Client: The target is a DUF2383 domain-containing protein from Planctomycetia: MATPHLDTLNGLLRGELAATETYQQALRKVDSEHGALQLAQIRDEHSEAVSLLRKQIREFGGDPETSSGSWGTFAKAIESTAQLFGNGPALTALKQGEETGLSTYESAVQSHELPALTQSLINGVLLPQTRAHIATLERLQSLQHAS

The starting minibinder is: SEEERKEKEKALEKALIKVRAALKPVMNEVKRLHAENGEDEDDEEGEAILIEEEILAKALKRILKRLRKIRRKIRRER

Structure prediction before any mutation:
Amino acid sequence: MATPHLDTLNGLLRGELAATETYQQALRKVDSEHGALQLAQIRDEHSEAVSLLRKQIREFGGDPETSSGSWGTFAKAIESTAQLFGNGPALTALKQGEETGLSTYESAVQSHELPALTQSLINGVLLPQTRAHIATLERLQSLQHAS
Amino acid sequence: SEEERKEKEKALEKALIKVRAALKPVMNEVKRLHAENGEDEDDEEGEAILIEEEILAKALKRILKRLRKIRRKIRRER
């Protein structure tokens, strides 16, 4: 088994673990008035992404990681800056995290060294979901401005 | 208001500390990986596949740049 694509899958897994944690923390802090259902749905999709990545790592003979590592540190740094960028600290932090995750998926797919099964997962599920999350967060930001 | 400006300035300095603290270990890992692979970090516009730490480092640097821009704006308004 090629070790480089397992390293790539575990990197993506670390990002999805961090995203799940970040949304869970945001949901504890968000007043239930605006967007909580949409944020919970996105959190669940990140949790599902964790499961999909773990399954694929095991199918290639790897051992899925259990912690978010550097992604967790990154997410906390983004959270601390969020209130300086306006439009609700939670939404800004979440959007920055999704945009960074999008970059990791785009970089992974551009390698063309990944197995077809992995490219199908990223192109068919994870990239479209990440783009949809960004669009949802932008809509929620717009509703906060309108309120 | 003066109170809002003071709170924003305090939050800004806290954010700068946290982003720098997050960036340092990520950059150390990038340098370590480049040394193992023989890549020259001075070629900052990588033509190779970006590793996770490089993507995170670029994102943190962009945030740091935005925070510094905000700090300069606040200092001009004082």

Consultant: All structures and outcomes here are computed rather than measured, reflecting how a prediction model rates each variant's interface.

Client: What happens with E52D and L56F in the binder?

Consultant: This mutant ranks far lower than the starting design, which remains the template. Originally, E52 forms a salt bridge with target R14 and a hydrogen bond with W71, while L56 rests against target S70, W71 and F74. The mutant cannot be placed reliably. A shorter acid may fall short of its partners, or a rigid ring may crowd the site.

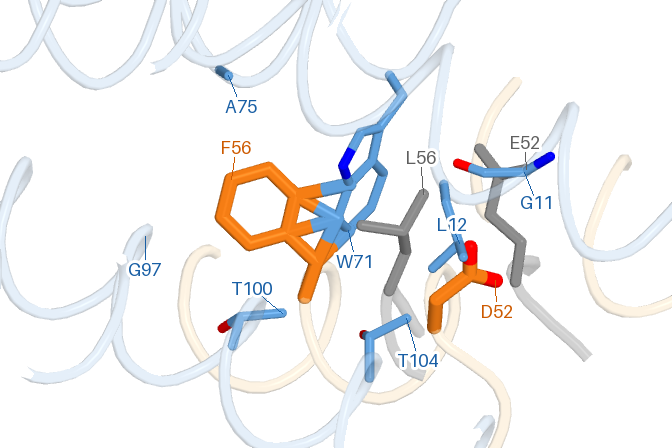
Binder swaps E52D and L56F near target G11, W71 and T100, with old side chains gray, new ones orange and target residues blue. Each close-up shows one of several predicted models, with close polar atoms joined by dashes; only those that persist from model to model count as bonds in the text.

Client: How about K8M with A59M?

Consultant: It comes out far behind in the prediction. In the template, K8 grazes target L84 and A59 lies against target F74. No dependable docking emerges for the mutant, so neither methionine can be singled out.

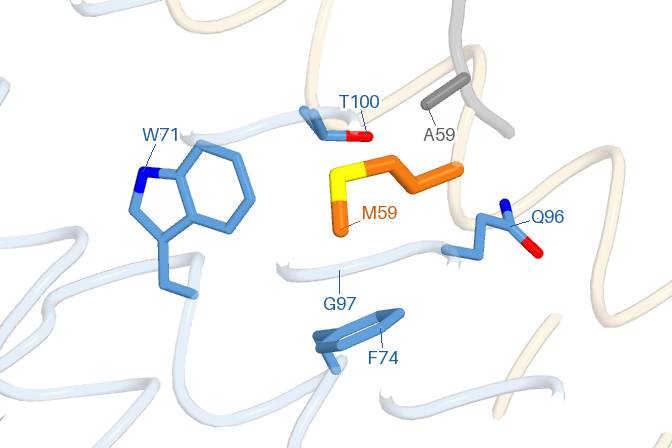
Binder swap A59M with target W71, F74, Q96 and T100.

Client: And E45K alone?

Consultant: That ranks higher and becomes the template. E45, on the binder's second helix, has no consistent partner, whereas the lysine just reaches target D7. A positive charge plausibly suits that acidic neighbor better. Elsewhere, binder E53 gains a hydrogen bond to target S70 and binder I70 meets target F85, although E52 loses its hydrogen bond and binder E44 approaches the similarly charged target E113.

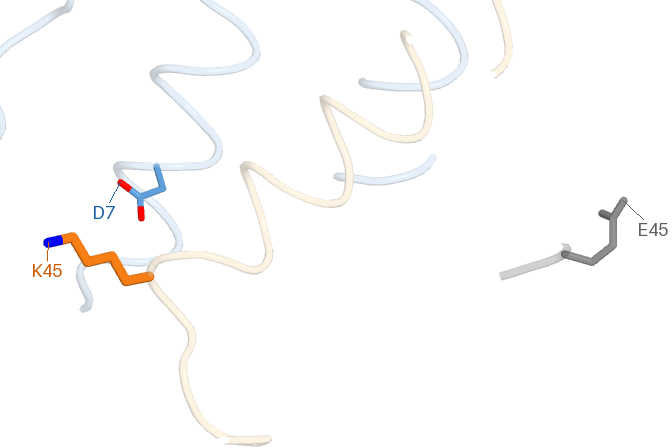
Binder swap E45K beside target D7, with the old binder overlaid on the new pose.

Client: What do I55N and L56M do?

Consultant: The pair ranks far lower. The template's I55 sits against target S103 and T104, and L56 against target S70, W71 and F74. The mutant has no trustworthy placement. Polar asparagine may give up useful packing, but the swaps are not separated here.

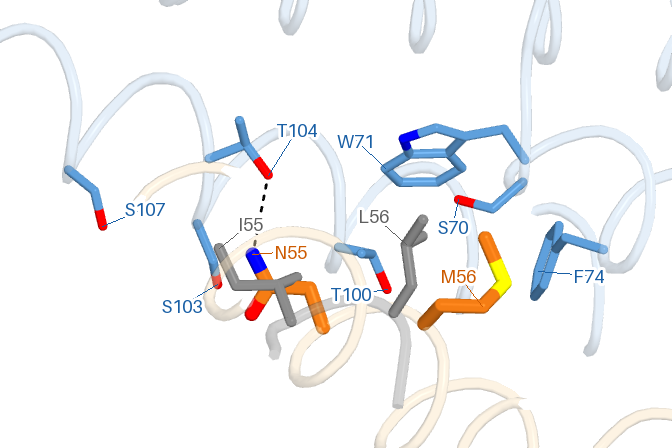
Binder swaps I55N and L56M with target W71, F74, S103 and T104.

Client: What about K45E with I51F?

Consultant: This mutant comes out behind. Restoring glutamate removes the light touch on target D7, and F51 finds no stable partner where isoleucine brushes target S107. Binder L67 also leaves target T81. Since E45K helps alone, reversing it probably explains at least part of the drop.

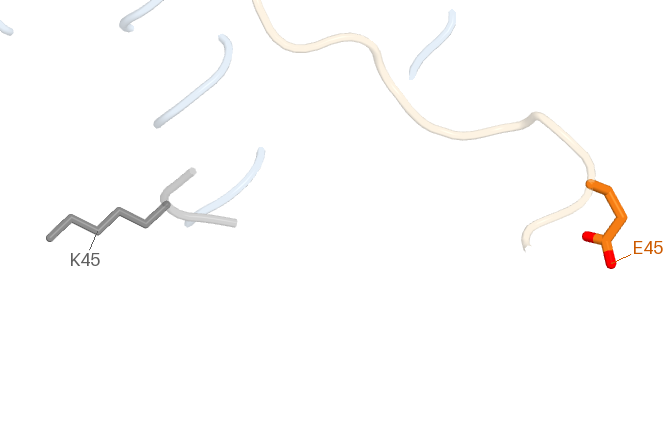
Binder swap K45E, with the old binder overlaid on the new pose.

Client: And A11V with L56H?

Consultant: Far lower, with no convincing arrangement of the complex. In the template, A11 only skims target L84, while L56 lies against the rings of target W71 and F74. The more polar histidine may suit that greasy patch poorly, though valine could contribute too.

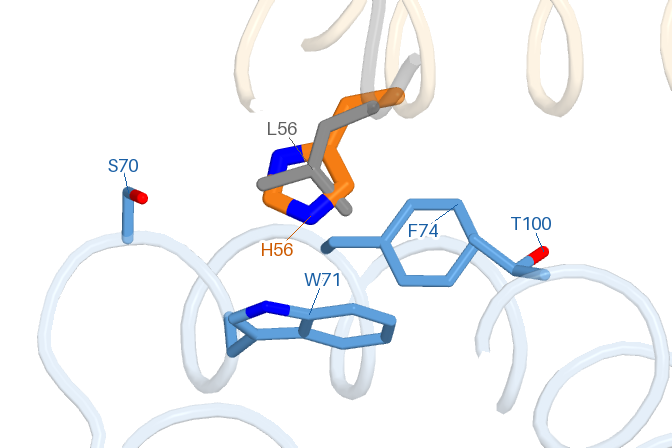
Binder swap L56H with target S70, W71, F74 and T100.

Client: How do A48I and E53K fare?

Consultant: They come out far behind. The template's A48 fits against target D7 and T8, and E53 hydrogen bonds to target S70. Isoleucine might be too bulky, and lysine cannot accept a hydrogen bond as glutamate does, but the mutant's position is too uncertain to check either idea.

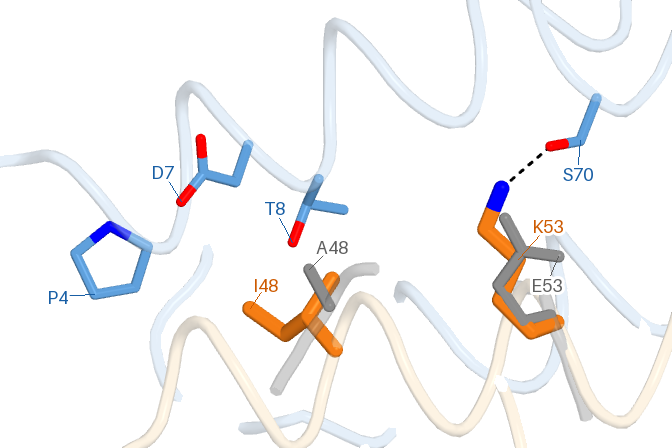
Binder swaps A48I and E53K with target P4, D7, T8 and S70.

Client: What about A15S with E44D?

Consultant: The ranking is about level, so the template stays. A15, on the first helix, nestles against target T81; serine instead hydrogen bonds to the backbone of target S80. Shortening E44 takes it away from target E113 but also from P4, and binder I70 loses target F85. The gains and losses may cancel.

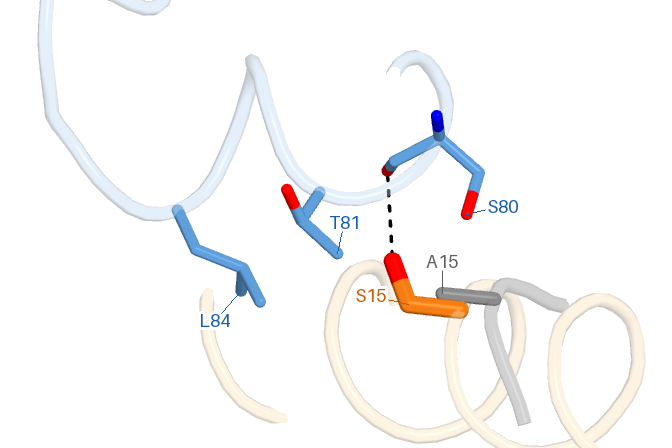
Binder swap A15S with target S80, T81 and L84.

Client: And L56M with R66L?

Consultant: This one comes out ahead, and both swaps enter the template. The binder shifts on the target. Where R66 leans on target F85, leucine settles against target T92, A93 and Q96, plausibly a better home for a compact nonpolar side chain. M56 keeps only target W71 of the old leucine's partners. Binder K8 and L12 now meet target F85, while binder E52 loses its salt bridge.

L56M also appears in the far lower mutant with I55N, so methionine is evidently acceptable in some company. Whether it helps here is unresolved.

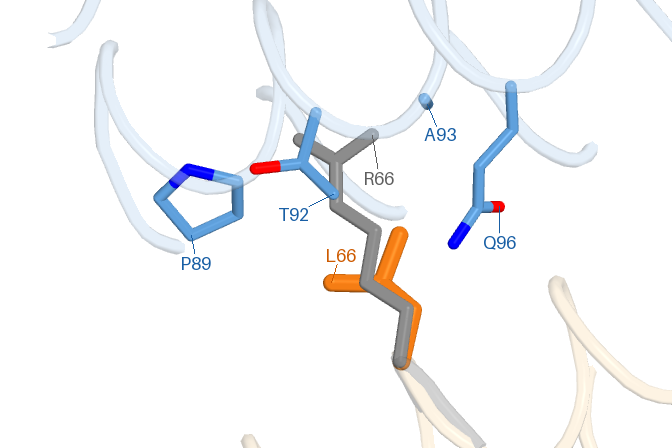
Binder swap R66L with target P89, T92, A93 and Q96, the old binder overlaid on the new pose.

Client: What do A22T and R62K change?

Consultant: The mutant ranks about the same and is not kept. Binder residue 22 only grazes target F74 either way. Lysine preserves arginine's salt bridge to target E99 and the backbone hydrogen bond with target Q96, which may explain the similar result.

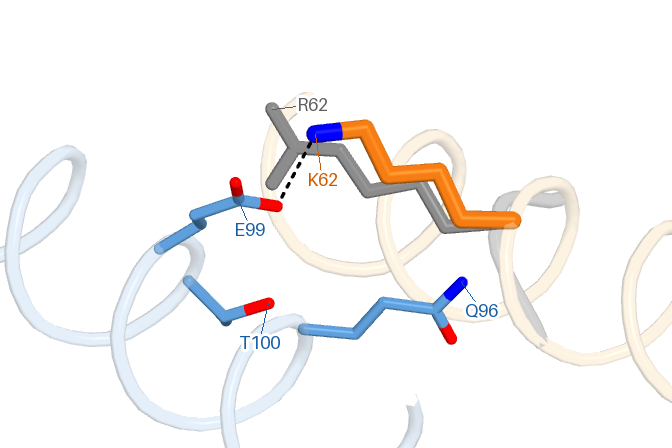
Binder swap R62K with target Q96, E99 and T100.

Client: How about G38A with A59Y?

Consultant: It ranks higher, giving a new template with both swaps. In the shifted arrangement, A59 touches only target T100, whereas tyrosine spans target W71, F74, Q96 and T100. Its broad ring seems to fill space beside the target's aromatic side chains. Binder A22 also closes on target F74, and binder I63 on target Q96. Residue 38 has no lasting target contact before or after, so tyrosine is the likelier contributor, but replacing glycine could steady the first helix.

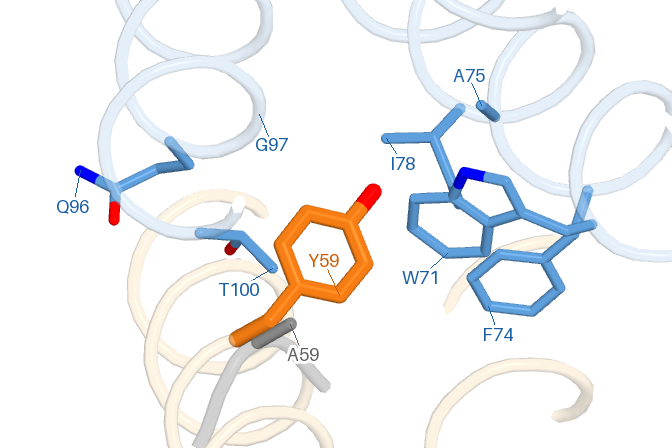
Binder swap A59Y with target W71, F74, Q96 and T100.

Client: What does R62K do by itself?

Consultant: It comes out roughly even, and the template keeps arginine. Lysine still lies against target Q96 but loses the salt bridge to E99, suggesting that this bridge adds little here.

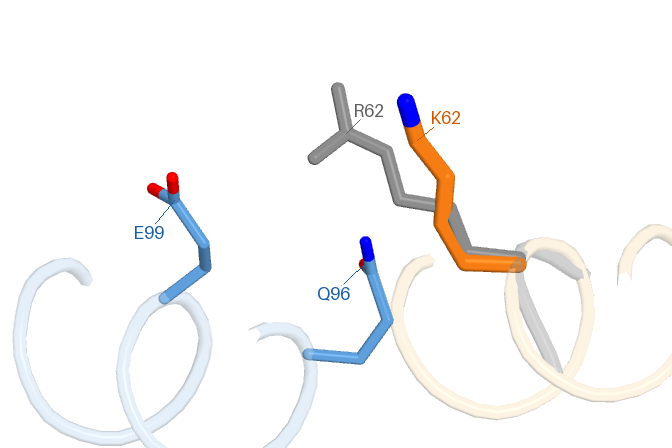
Binder swap R62K with target Q96 and E99.

Client: And R62K together with L67Y?

Consultant: That combination ranks far lower. L67 has no regular partner in this template, while tyrosine presses on target T81 and hydrogen bonds to it and to the backbone of A77. Meanwhile, K62 hardly reaches target Q96 and lacks the salt bridge, and binder L66 loses target P89. Because R62K alone is neutral, suspicion falls on tyrosine, which may win its contacts by displacing its neighbors.

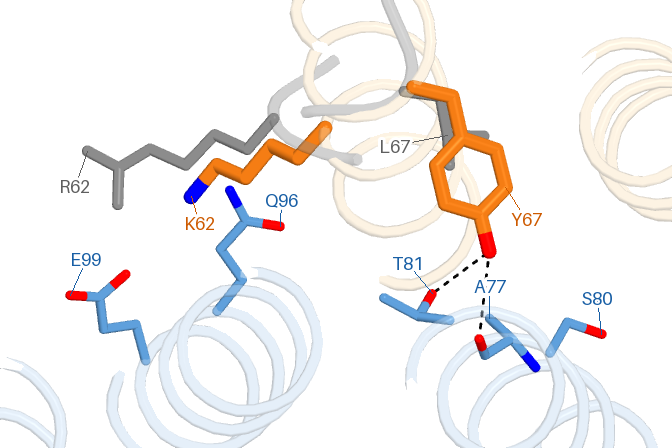
Binder swaps R62K and L67Y with target A77, T81, Q96 and E99.

Client: What about K8Y with A15R?

Consultant: The prediction puts it far behind. K8 lies across target L84 and F85; tyrosine keeps L84 and hydrogen bonds to its backbone, but gives up F85. R15 keeps alanine's contact with target T81 and adds L84 and a hydrogen bond to S80, yet brings positive charge near target K29. Binder L66 and I70 both lose target P89. Repulsion or bulk may outweigh the new packing along the first helix.

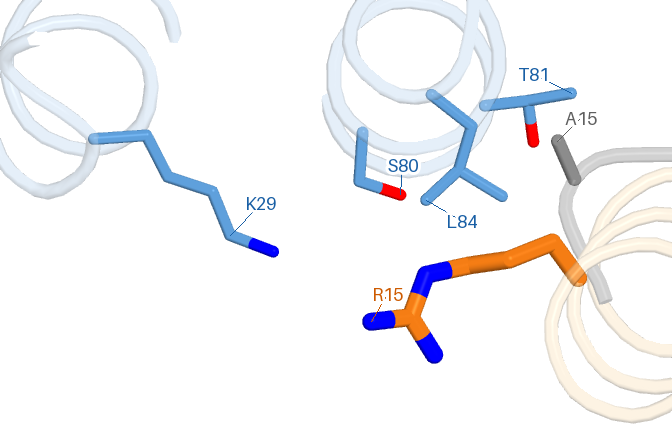
Binder swap A15R with target K29, S80, T81 and L84, the old binder overlaid on the new pose.

Client: And A11G alone?

Consultant: It ranks far lower. Alanine lightly touches target T81 and L84, and glycine retains only the touch on T81. Farther away, binder Y59 loses target F74 and binder L66 loses target P89. The local change hardly explains so large a drop; glycine's flexibility may unsettle the helix.

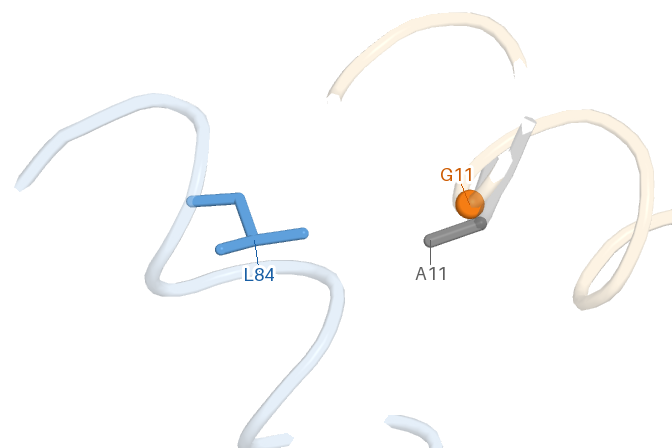
Binder swap A11G beside target L84.

Client: How does I55F with R62K compare?

Consultant: It falls far behind the template. I55 contacts target S103, and phenylalanine extends to T104 and S107 as well. K62 holds on to target Q96 and E99, but binder Y59 leaves target F74 and picks up G97. With R62K neutral alone, the larger ring is the probable cause, perhaps by nudging the second helix out of place.

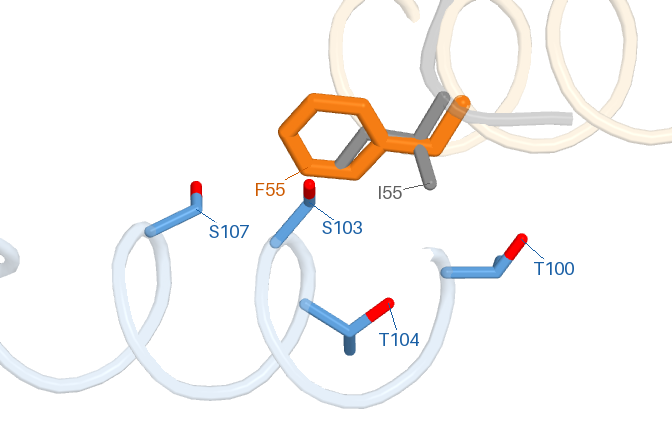
Binder swap I55F with target T100, S103, T104 and S107.

Client: What about K14R with I63L?

Consultant: The rank is essentially unchanged, and so the template stands. Binder residue 14 makes no sustained contact in either form. At 63, leucine keeps target I78 and trades Q96 for F74. That may offset binder A22 and Y59 losing target F74, and binder L66 losing target P89, so those losses do not always bring a drop.

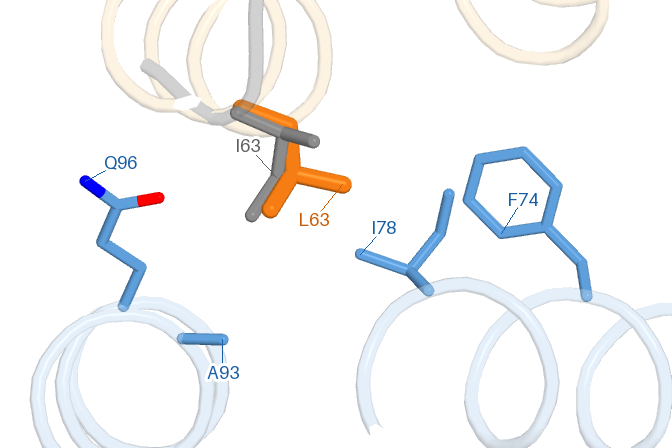
Binder swap I63L with target F74, I78, A93 and Q96.

Client: Which design is best overall?

Consultant: The template carrying G38A, E45K, L56M, A59Y and R66L. It ranks far higher than the start, and its interface is predicted with confidence: SEEERKEKEKALEKALIKVRAALKPVMNEVKRLHAENAEDEDDEKGEAILIEEEIMAKYLKRILKLLRKIRRKIRRER

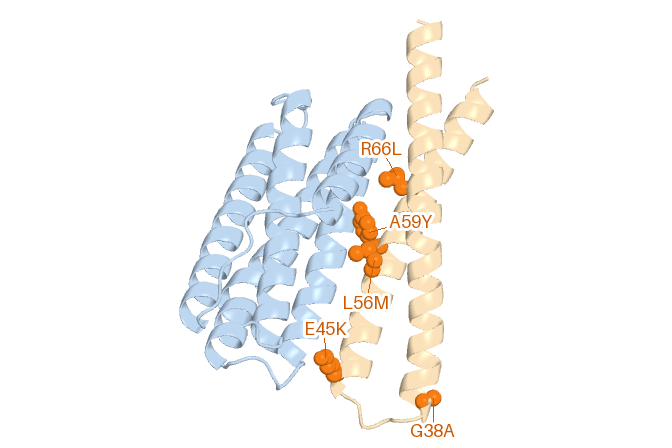
The whole final complex, with the target pale blue, the binder pale orange and side chains that differ from the start as orange spheres.

Client: So what does this target want from a binder?

Consultant: The predictions favor a largely nonpolar face on the second helix. At its center, methionine at 56, an aromatic ring at 59 and leucine at 60 cover the target's W71 and F74 patch, with Y59 also reaching target Q96 and T100. Isoleucine suits 55 beside target S103, and either isoleucine or leucine suits 63 against target I78. Farther along, leucine at 66 meets target P89, T92 and A93, while isoleucines at 70 and 74 cover target F85.

On the first helix, the predictions favor keeping K8 and L12 against target F85, with small alanines at 11 and 15. Lysine is preferred to glutamate at binder position 45, while 62 accepts arginine or lysine.

They argue against glycine at 11 and probably against large rings at 55 or 67. Asparagine at 55, histidine or phenylalanine at 56 and arginine at 15 are also suspect, though each appears only alongside another swap. Extra contacts at one position are no guarantee of better predicted binding, so each side chain needs judging by how the whole interface fits around it.